Interviewer: The target is a CehA/McbA family metallohydrolase from Actinomycetes: MEQVHRAGGLCVAAHPHAPYPSGVFAYPFDGFDAVEVWNGRWRSDLPWNADNEAALAEWGRGLAAGIHGGWWRPALGCSDTHLSGQLGVPHTVVLAEELSTAAILAGIRAGRSWIAGSAAVELSLTATTGDASAGIGQRLDSREEPIVVRVDVRGVPSGAVTLHTERGTVHRERLPDEGSGAVRWHTSAAESMFVRVEVRHPGGQMTALTNPVVLAGP

The starting minibinder is: DDDDYDEYQIQLLIQKDGWIRIFNFTYDDDDDVDDIMISDILDAADEGAIEFEDSDGNIFELTLIEDSDDEKTYRFKDLKTGIEYLLTIFYELN

Predicted complex (target, then binder):
């Protein structure tokens, strides 16, 4: 039961590969509204990505398996509040229609969120076709027209931006040294069921991780 | 006098575009459903109330301890347990 965490009626699977008591993801994601994919930062002795990489890979496989059927779970990021000076590293950024508990939870449940490695990181992800557009956690109805995926990033000097679908990494691009840029990628609903974005420092540490934009399905 | 308030607080940044950064998502208590009771606090504060009740019937004492152009901080104390919590809301100003 310690691996279940509730926030205002939302069930969150605690970090499935944390190195403290539960160290290994001990149960499937079924029955949880969201998954804590990115917890804290373990830079003292080990790269952060040892356990968080495993959680990310498992969550990503779950997306690929479930997104067509609509049973995927949003990813969340939480700082380790027991470490002084680590507040907000990482943190979840959610789209909410107003400042209210209900609107925040609705945004989280809908996967209208991304995870930031610091307050300095800014990101947007939009898929467009003709007159229609969709963002993180939304569905784009493209009617088999071409889709343009645009990612805007700020605050990640020389960052690596990667785009991911059910097929894995499909596009990679480096940001300028000053850390801001836009990435464009083209696809279609026939080629891609969803797209999500990772942004990493040059050394490989995650700085931003998004929930998907849904591109295909009913 | 516990300086370790990070375990008992929620911190948010309200951005201009409707995105909200949640810097501390949960309290130290590992299964408390009420970690996100923003509406109850803000409604009580708007009415000038010094107490509020959450959806579970818990009663909290409410105190506004910071009110500036870019920050509102509320302390709320569970009257049954005596535990004190903070809600800090930062606002993007431009």
């Amino acid at each position: 039961m310690e691996q279940v965490h509730r926030a205002g009626g939302l069930c969150v699977a605690a970090h499935p590969h944390a190195p403290y008591p539960s160290g290994v993801f001990a149960y499937p994601f079924d029955g949880f509204d969201a998954v804590e994919v990115w917890n804290g930062r373990w830079r003292s002795d080990l790269p952060w990505n040892a356990d968080n990489e495993a959680a990310l890979a498992e969550w990503g496989r779950g997306l690929a398996a479930g997104i067509h059927g609509g049973w995927w779970r949003p990813a969340l990021g939480c700082s380790d509040t027991h470490l002084s000076g680590q507040l907000g590293v990482p943190h979840t950024v959610v789209l909410a229609e107003e400042l209210s508990t209900a609107a925040i939870l609705a945004g989280i449940r809908a996967g209208r969120s991304w995870i930031a490695g610091s307050a300095a990181v800014e990101l947007s992800l939009t898929a467009t076709t003709g007159d229609a557009s969709a963002g993180i956690g939304q569905r784009l109805d493209s009617r088999e027209e071409p889709i343009v995926v645009r990612v805007d990033v700020r605050g990640v000097p020389s960052g690596a931006v990667t785009l991911h679908t059910e097929r894995g990494t499909v596009h990679r691009e480096r940001l300028p040294d000053e850390g801001s840029g836009a990435v464009r990628w083209h696809t279609s609903a026939a080629e891609s069921m969803f797209v999500r974005v990772e942004v990493r420092h040059p050394g490989g540490q995650m700085t931003a991780l998004t929930n998907p934009v849904v591109l295909a399905g009913p | 006098d516990d300086d370790d308030y990070d375990e008992y607080q929620i911190q948010l940044l309200i951005q201009k575009d409707g995105w909200i950064r949640i810097f501390n998502f949960t309290y130290d208590d590992d299964d408390d459903v009420d970690d996100i009771m923003i509406s109850d606090i803000l409604d009580a504060a708007d009415e000038g109330a010094i107490e509020f009740e959450d959806s579970d019937g818990n009663i909290f004492e409410l105190t506004l301890i910071e009110d500036s152009d870019d920050e509102k901080t509320y302390r709320f104390k569970d009257l049954k347990t005596g535990i004190e919590y903070l809600l800090t809301i930062f606002y993007e100003l431009n």

Designer: Every structure and outcome here is a computed prediction, not a laboratory measurement.

Interviewer: The first design changes binder L to I at position 12, D to S at 32 and I to G at 36. L12 grazes target L99, and I36 rests against target T101, hydrogen-bonding through its backbone. Better, worse or tie?

Designer: Predicted worse. The binder sits differently, and none of the new residues holds a contact. Glycine may loosen the first helix, but no change is isolated.

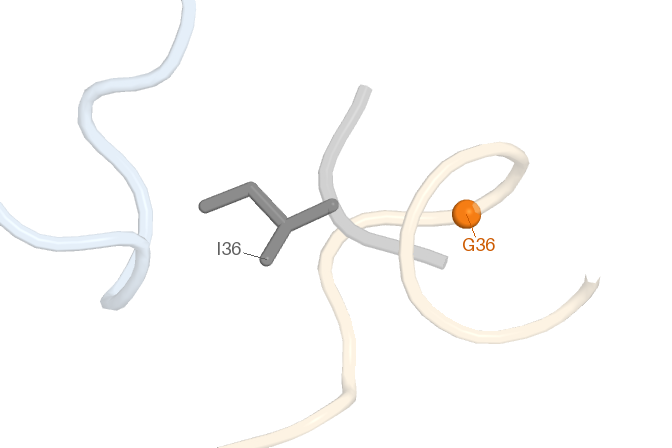
I to G at 36, old binder overlaid on the new pose, with the old side chain gray, the new residue orange and no target residues (blue elsewhere) near enough to draw. Only one of the repeated predictions is pictured each time, with dashes for its possible hydrogen bonds; the text goes by what most predictions agree on, which may be fewer bonds.

Interviewer: Next, I to E at 20, D to K at 31 and I to L at 36. I20 pairs backbones with target V94 and touches target I104. How does binding change?

Designer: Predicted binding erodes sharply, leaving no reliable pose. A charge probably suits that hydrophobic patch poorly.

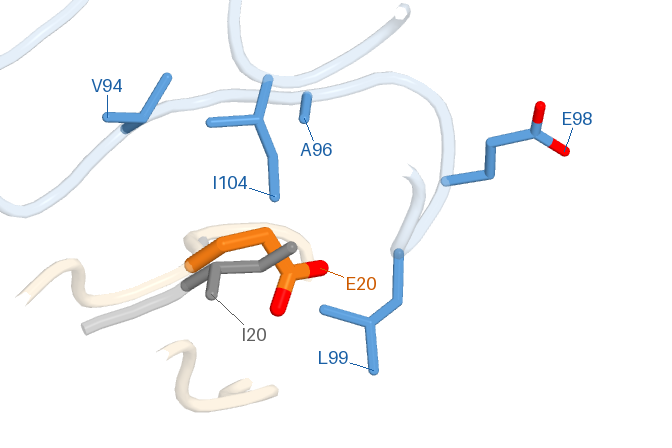
I to E at 20, with target V94, L99 and I104.

Interviewer: What is the net effect of G to T at 18, R to L at 21 and I to T at 36? G18 hydrogen-bonds to target A96, and R21 to target H91 and V121.

Designer: A large predicted loss, in a different pose. T18 keeps its backbone bond, but T36 lets go. L21 touches target H91 and V93 without arginine's hydrogen bonds, a plausible cost.

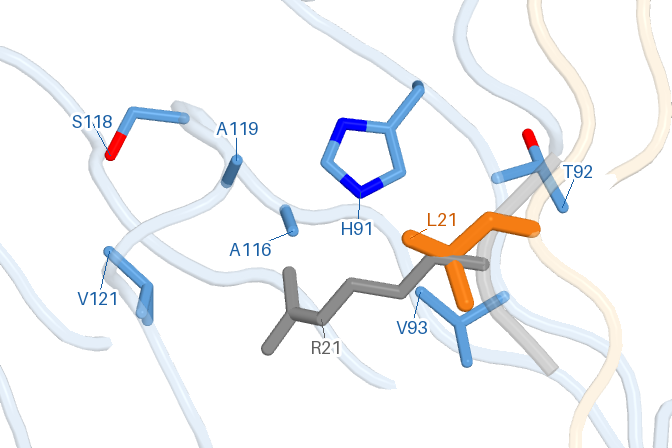
R to L at 21, with target H91, V93 and V121.

Interviewer: Take E to W at 7, I to A at 20 and I to V at 22. E7 grazes target H82; the isoleucines touch target I104 and V94. Is that worse?

Designer: Yes, predicted worse. Both backbone pairings survive and V22 reaches target I104, but the smaller side chains probably fill this surface less well.

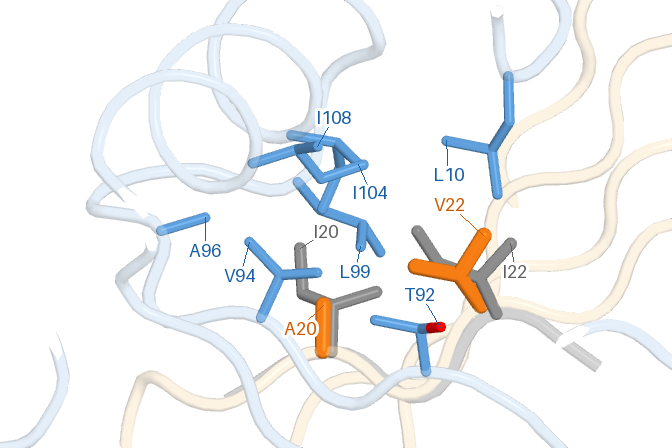
I to A at 20 and I to V at 22, with target T92, V94 and I104.

Interviewer: How would you label E to F at 7, Q to S at 11 and S to A at 39? Q11 touches target L87; S39 hydrogen-bonds to target T101.

Designer: A predicted tie, so the starting design stays. Those contacts vanish, but binder L13, Q15 and I20 settle against target L99, perhaps compensating.

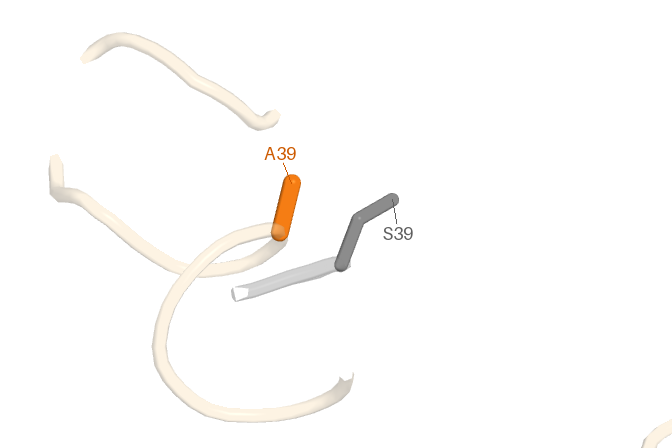
S to A at 39, old binder overlaid on the new pose, with no target residue near enough to draw.

Interviewer: What do N to P at 24, D to P at 32 and V to N at 33 do? Only N24 brushes the target, at L87.

Designer: They greatly weaken predicted binding. P24 grazes target C78 and S79, while the first helix loses contacts with target L99 and T101. Prolines may distort the preceding loop.

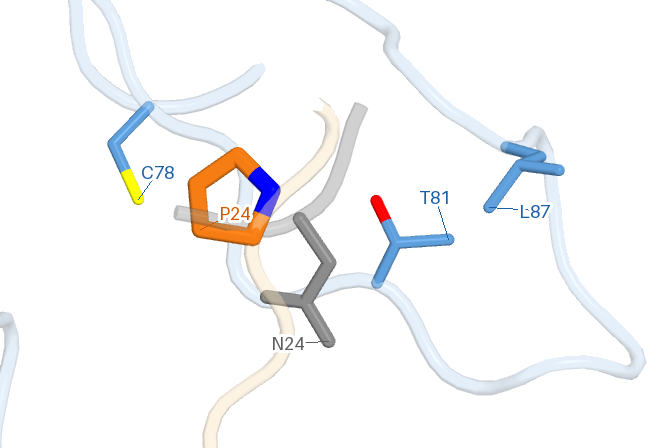
N to P at 24, with target C78, T81 and L87.

Interviewer: And the net result of Q to E at 11, I to V at 20 and D to T at 32? Q11 and I20 meet target L87 and I104.

Designer: A predicted loss. Both contacts disappear, though V20 keeps its backbone pairing. Valine may be too short here.

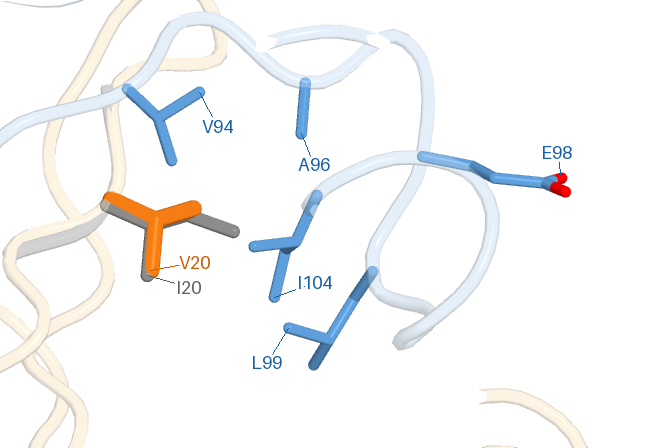
I to V at 20, with target V94 and I104.

Interviewer: Is binding worse with I to L at 14, F to W at 23 and T to I at 26? I14 touches target L99; F23 lies against target G88, H91 and A119.

Designer: Yes, as modelled. L14 loses contact. W23 trades a backbone bond with target G88 for a hydrogen bond to H91, and I26's backbone bonds to target H82. The bulkier ring may displace the loop.

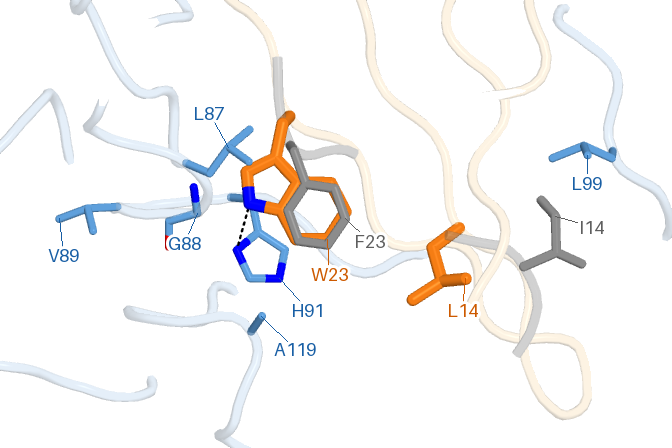
F to W at 23 and I to L at 14, with target G88, H91 and L99.

Interviewer: Now N to P at 24, T to I at 26 and I to L at 36. N24 skims target L87; I36 holds target T101. Better, worse or level?

Designer: Predicted far worse, without a dependable pose. Both designs containing P24 fall sharply, suggesting the loop resists proline's restricted backbone.

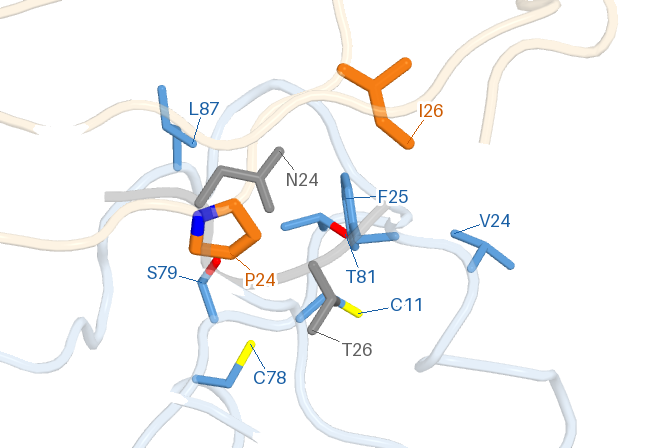
N to P at 24 and T to I at 26, with target C78, S79 and L87.

Interviewer: What happens with Q to G at 11, D to T at 17 and M to P at 37? Q11 contacts target L87; the others brush target L95 and T101.

Designer: Expected binding drops steeply, and the pose is uncertain. Glycine in a strand and proline in a helix could both destabilize the binder.

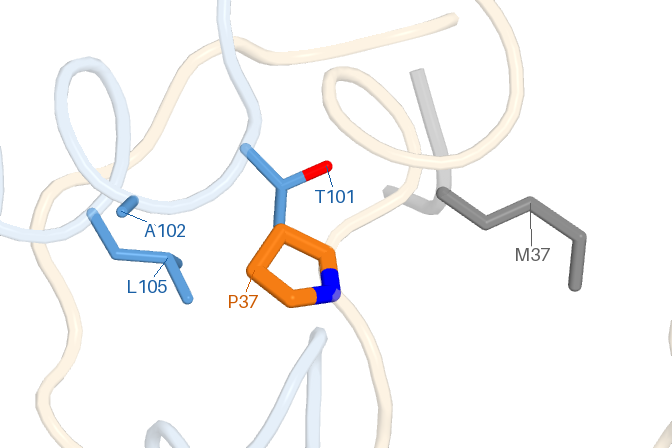
M to P at 37, overlaid on the earlier pose, with target T101, A102 and L105.

Interviewer: Consider F to M at 23, F to D at 25 and D to L at 35. F23 touches target G88, H91 and A119; F25 covers target A7, L76, C78 and I108; D35 grazes target R6. Net effect?

Designer: A predicted gain, making this the best design so far; all three changes carry forward. M23 retains target H91 and A119, while D25 makes only glancing contact. L35 nestles against target I104 and L105, its backbone bonding to T101. That hydrophobic contact may outweigh losing F25's.

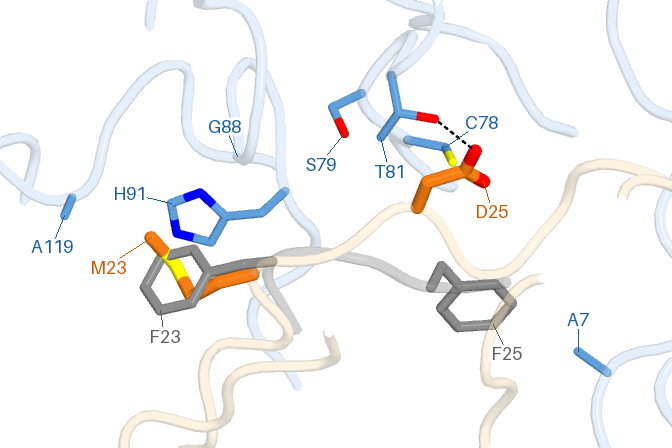
F to M at 23 and F to D at 25, with target C78, H91 and A119.

Interviewer: From there, try Q to E at 9, D to S at 32 and D to K at 56. None has a steady target contact. Is it worse?

Designer: Yes, predicted much worse. The new residues hold no contacts either, and binder R21 leaves target W114. The contacts don't explain so large a drop.

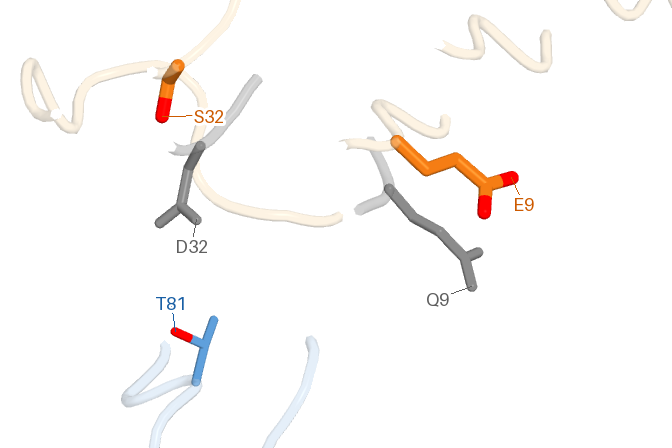
D to S at 32 and Q to E at 9, with target T81.

Interviewer: Your verdict on Q to Y at 15, M to F at 37 and D to N at 70? Q15 and M37 skim target V93 and T101.

Designer: Predicted worse. Neither ring finds a lasting contact. The pose shifts and L35 loses its bond to target T101, which may contribute.

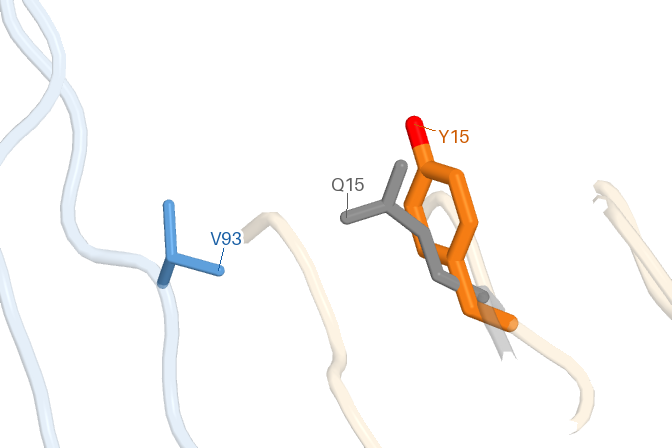
Q to Y at 15, with target V93.

Interviewer: How does binding respond to M to E at 23, T to I at 26 and S to L at 39? M23 touches target H91 and A119; S39 hydrogen-bonds to target T101.

Designer: It falls sharply in the prediction. I26 reaches target L76, T92 and I108, but E23 moves to target L87, and L39 touches target T101 and I104 without hydrogen bonds. The lost anchors probably outweigh the added packing.

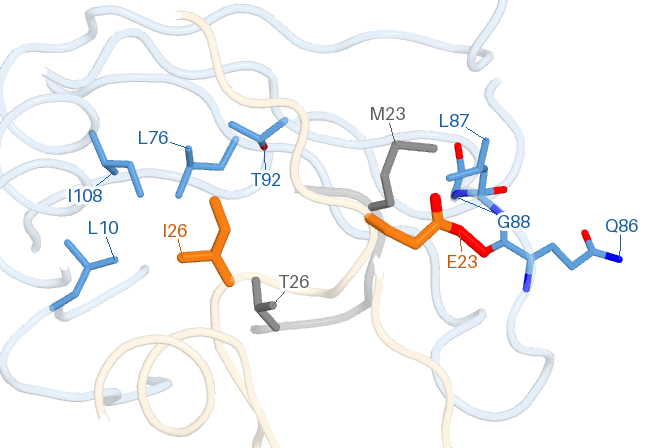
M to E at 23 and T to I at 26, with target L76, L87 and I108.

Interviewer: What is the balance for T to I at 26, I to G at 36 and E to D at 92? Only I36 has steady contacts, with target G8 and T101.

Designer: A predicted gain, and all three join the best design so far. G36 keeps the backbone bond to target T101. I26 covers target L76, T92 and I108, plausibly refilling the patch binder F25 vacated. Nearby, D25 and Y27 hydrogen-bond to target S79 and E36.

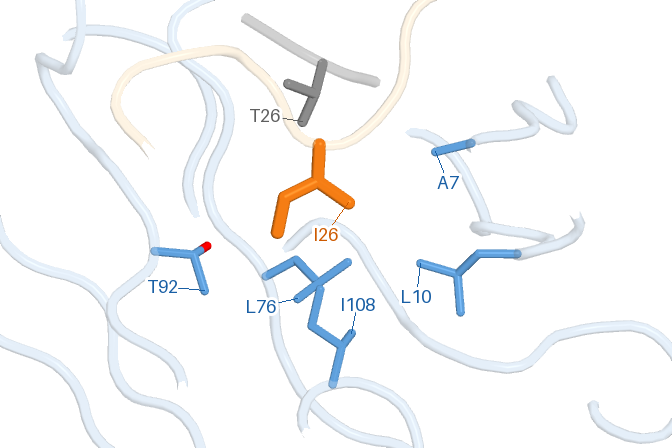
T to I at 26, with target L76, T92 and I108.

Interviewer: Does binding suffer with Q to E at 9, L to I at 12 and D to S at 32? Q9 and L12 graze target L87 and L99.

Designer: Yes, heavily, as modelled, although E9 and I12 make fuller contact there. I20 leaves target I104, and D25 loses its bond to target S79's backbone. Both designs combining E9 and S32 fall sharply, though the contacts don't clearly say why.

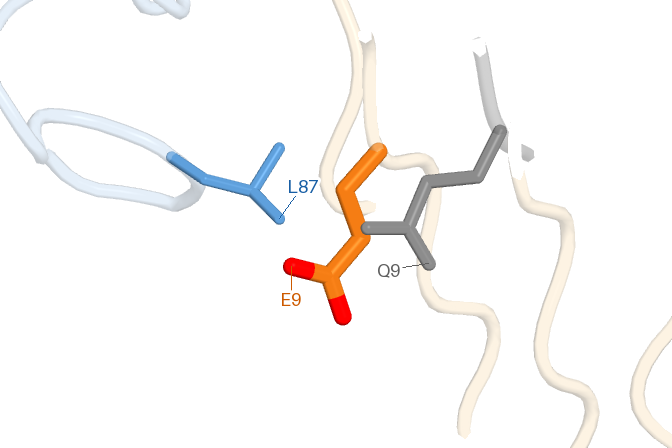
Q to E at 9, with target L87.

Interviewer: Then Q to Y at 15, D to S at 32 and S to L at 39. Q15 brushes target V93; S39 hydrogen-bonds to target T101. Better, worse or tie?

Designer: Predicted worse. S32 touches target H5. L39 lies against target T101, I104 and L105 and keeps its backbone bond, but serine's side-chain bonds are gone, possibly costing more than the packing supplies.

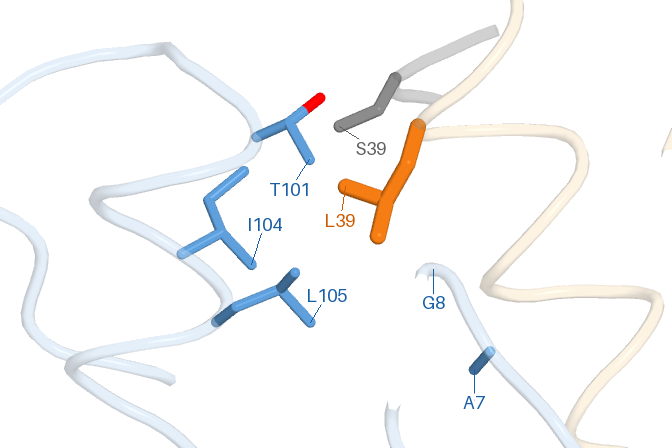
S to L at 39, old binder overlaid on the new pose, with target T101, I104 and L105.

Interviewer: Which design is best overall?

Designer: The one carrying M23, D25, I26, L35, G36 and D92, predicted to bind far better than the start, with a confidently modelled interface: DDDDYDEYQIQLLIQKDGWIRIMNDIYDDDDDVDLGMISDILDAADEGAIEFEDSDGNIFELTLIEDSDDEKTYRFKDLKTGIEYLLTIFYDLN

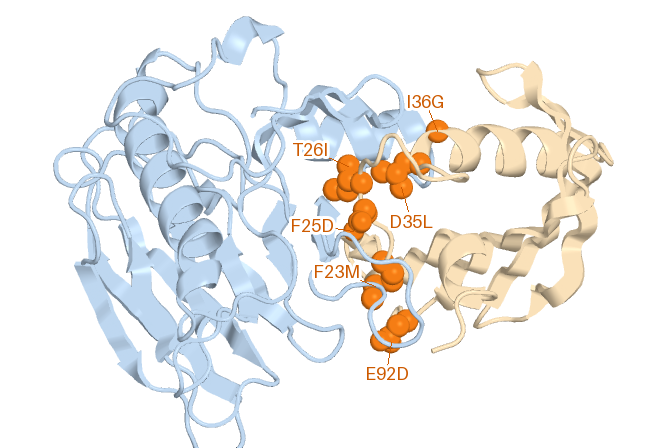
The final complex, target pale blue and binder pale orange, with side chains differing from the start as orange spheres.

Interviewer: What does this target want from a binder?

Designer: The predictions favor backbone pairing from binder positions 18, 20 and 22 to target A96, V94 and T92. Along that stretch, the best design keeps tryptophan at 19, isoleucines at 20 and 22, and a hydrogen-bonding arginine at 21.

In the following loop, they favor methionine at 23 against target H91, a hydrophobic side chain at 26 against target L76 and I108, and hydrogen-bonding groups at 25 and 27. The helix holds target T101 through backbone bonds at 35 and 36 and serine at 39, while binder I14, L42 and I89 surround target L99.

They disfavor charge or smaller side chains at 20, leucine at 21 or 39, and proline at 24 or 37. Every design replacing binder D32 also loses, for unclear reasons. Because the changes come in threes, each individual preference remains an inference.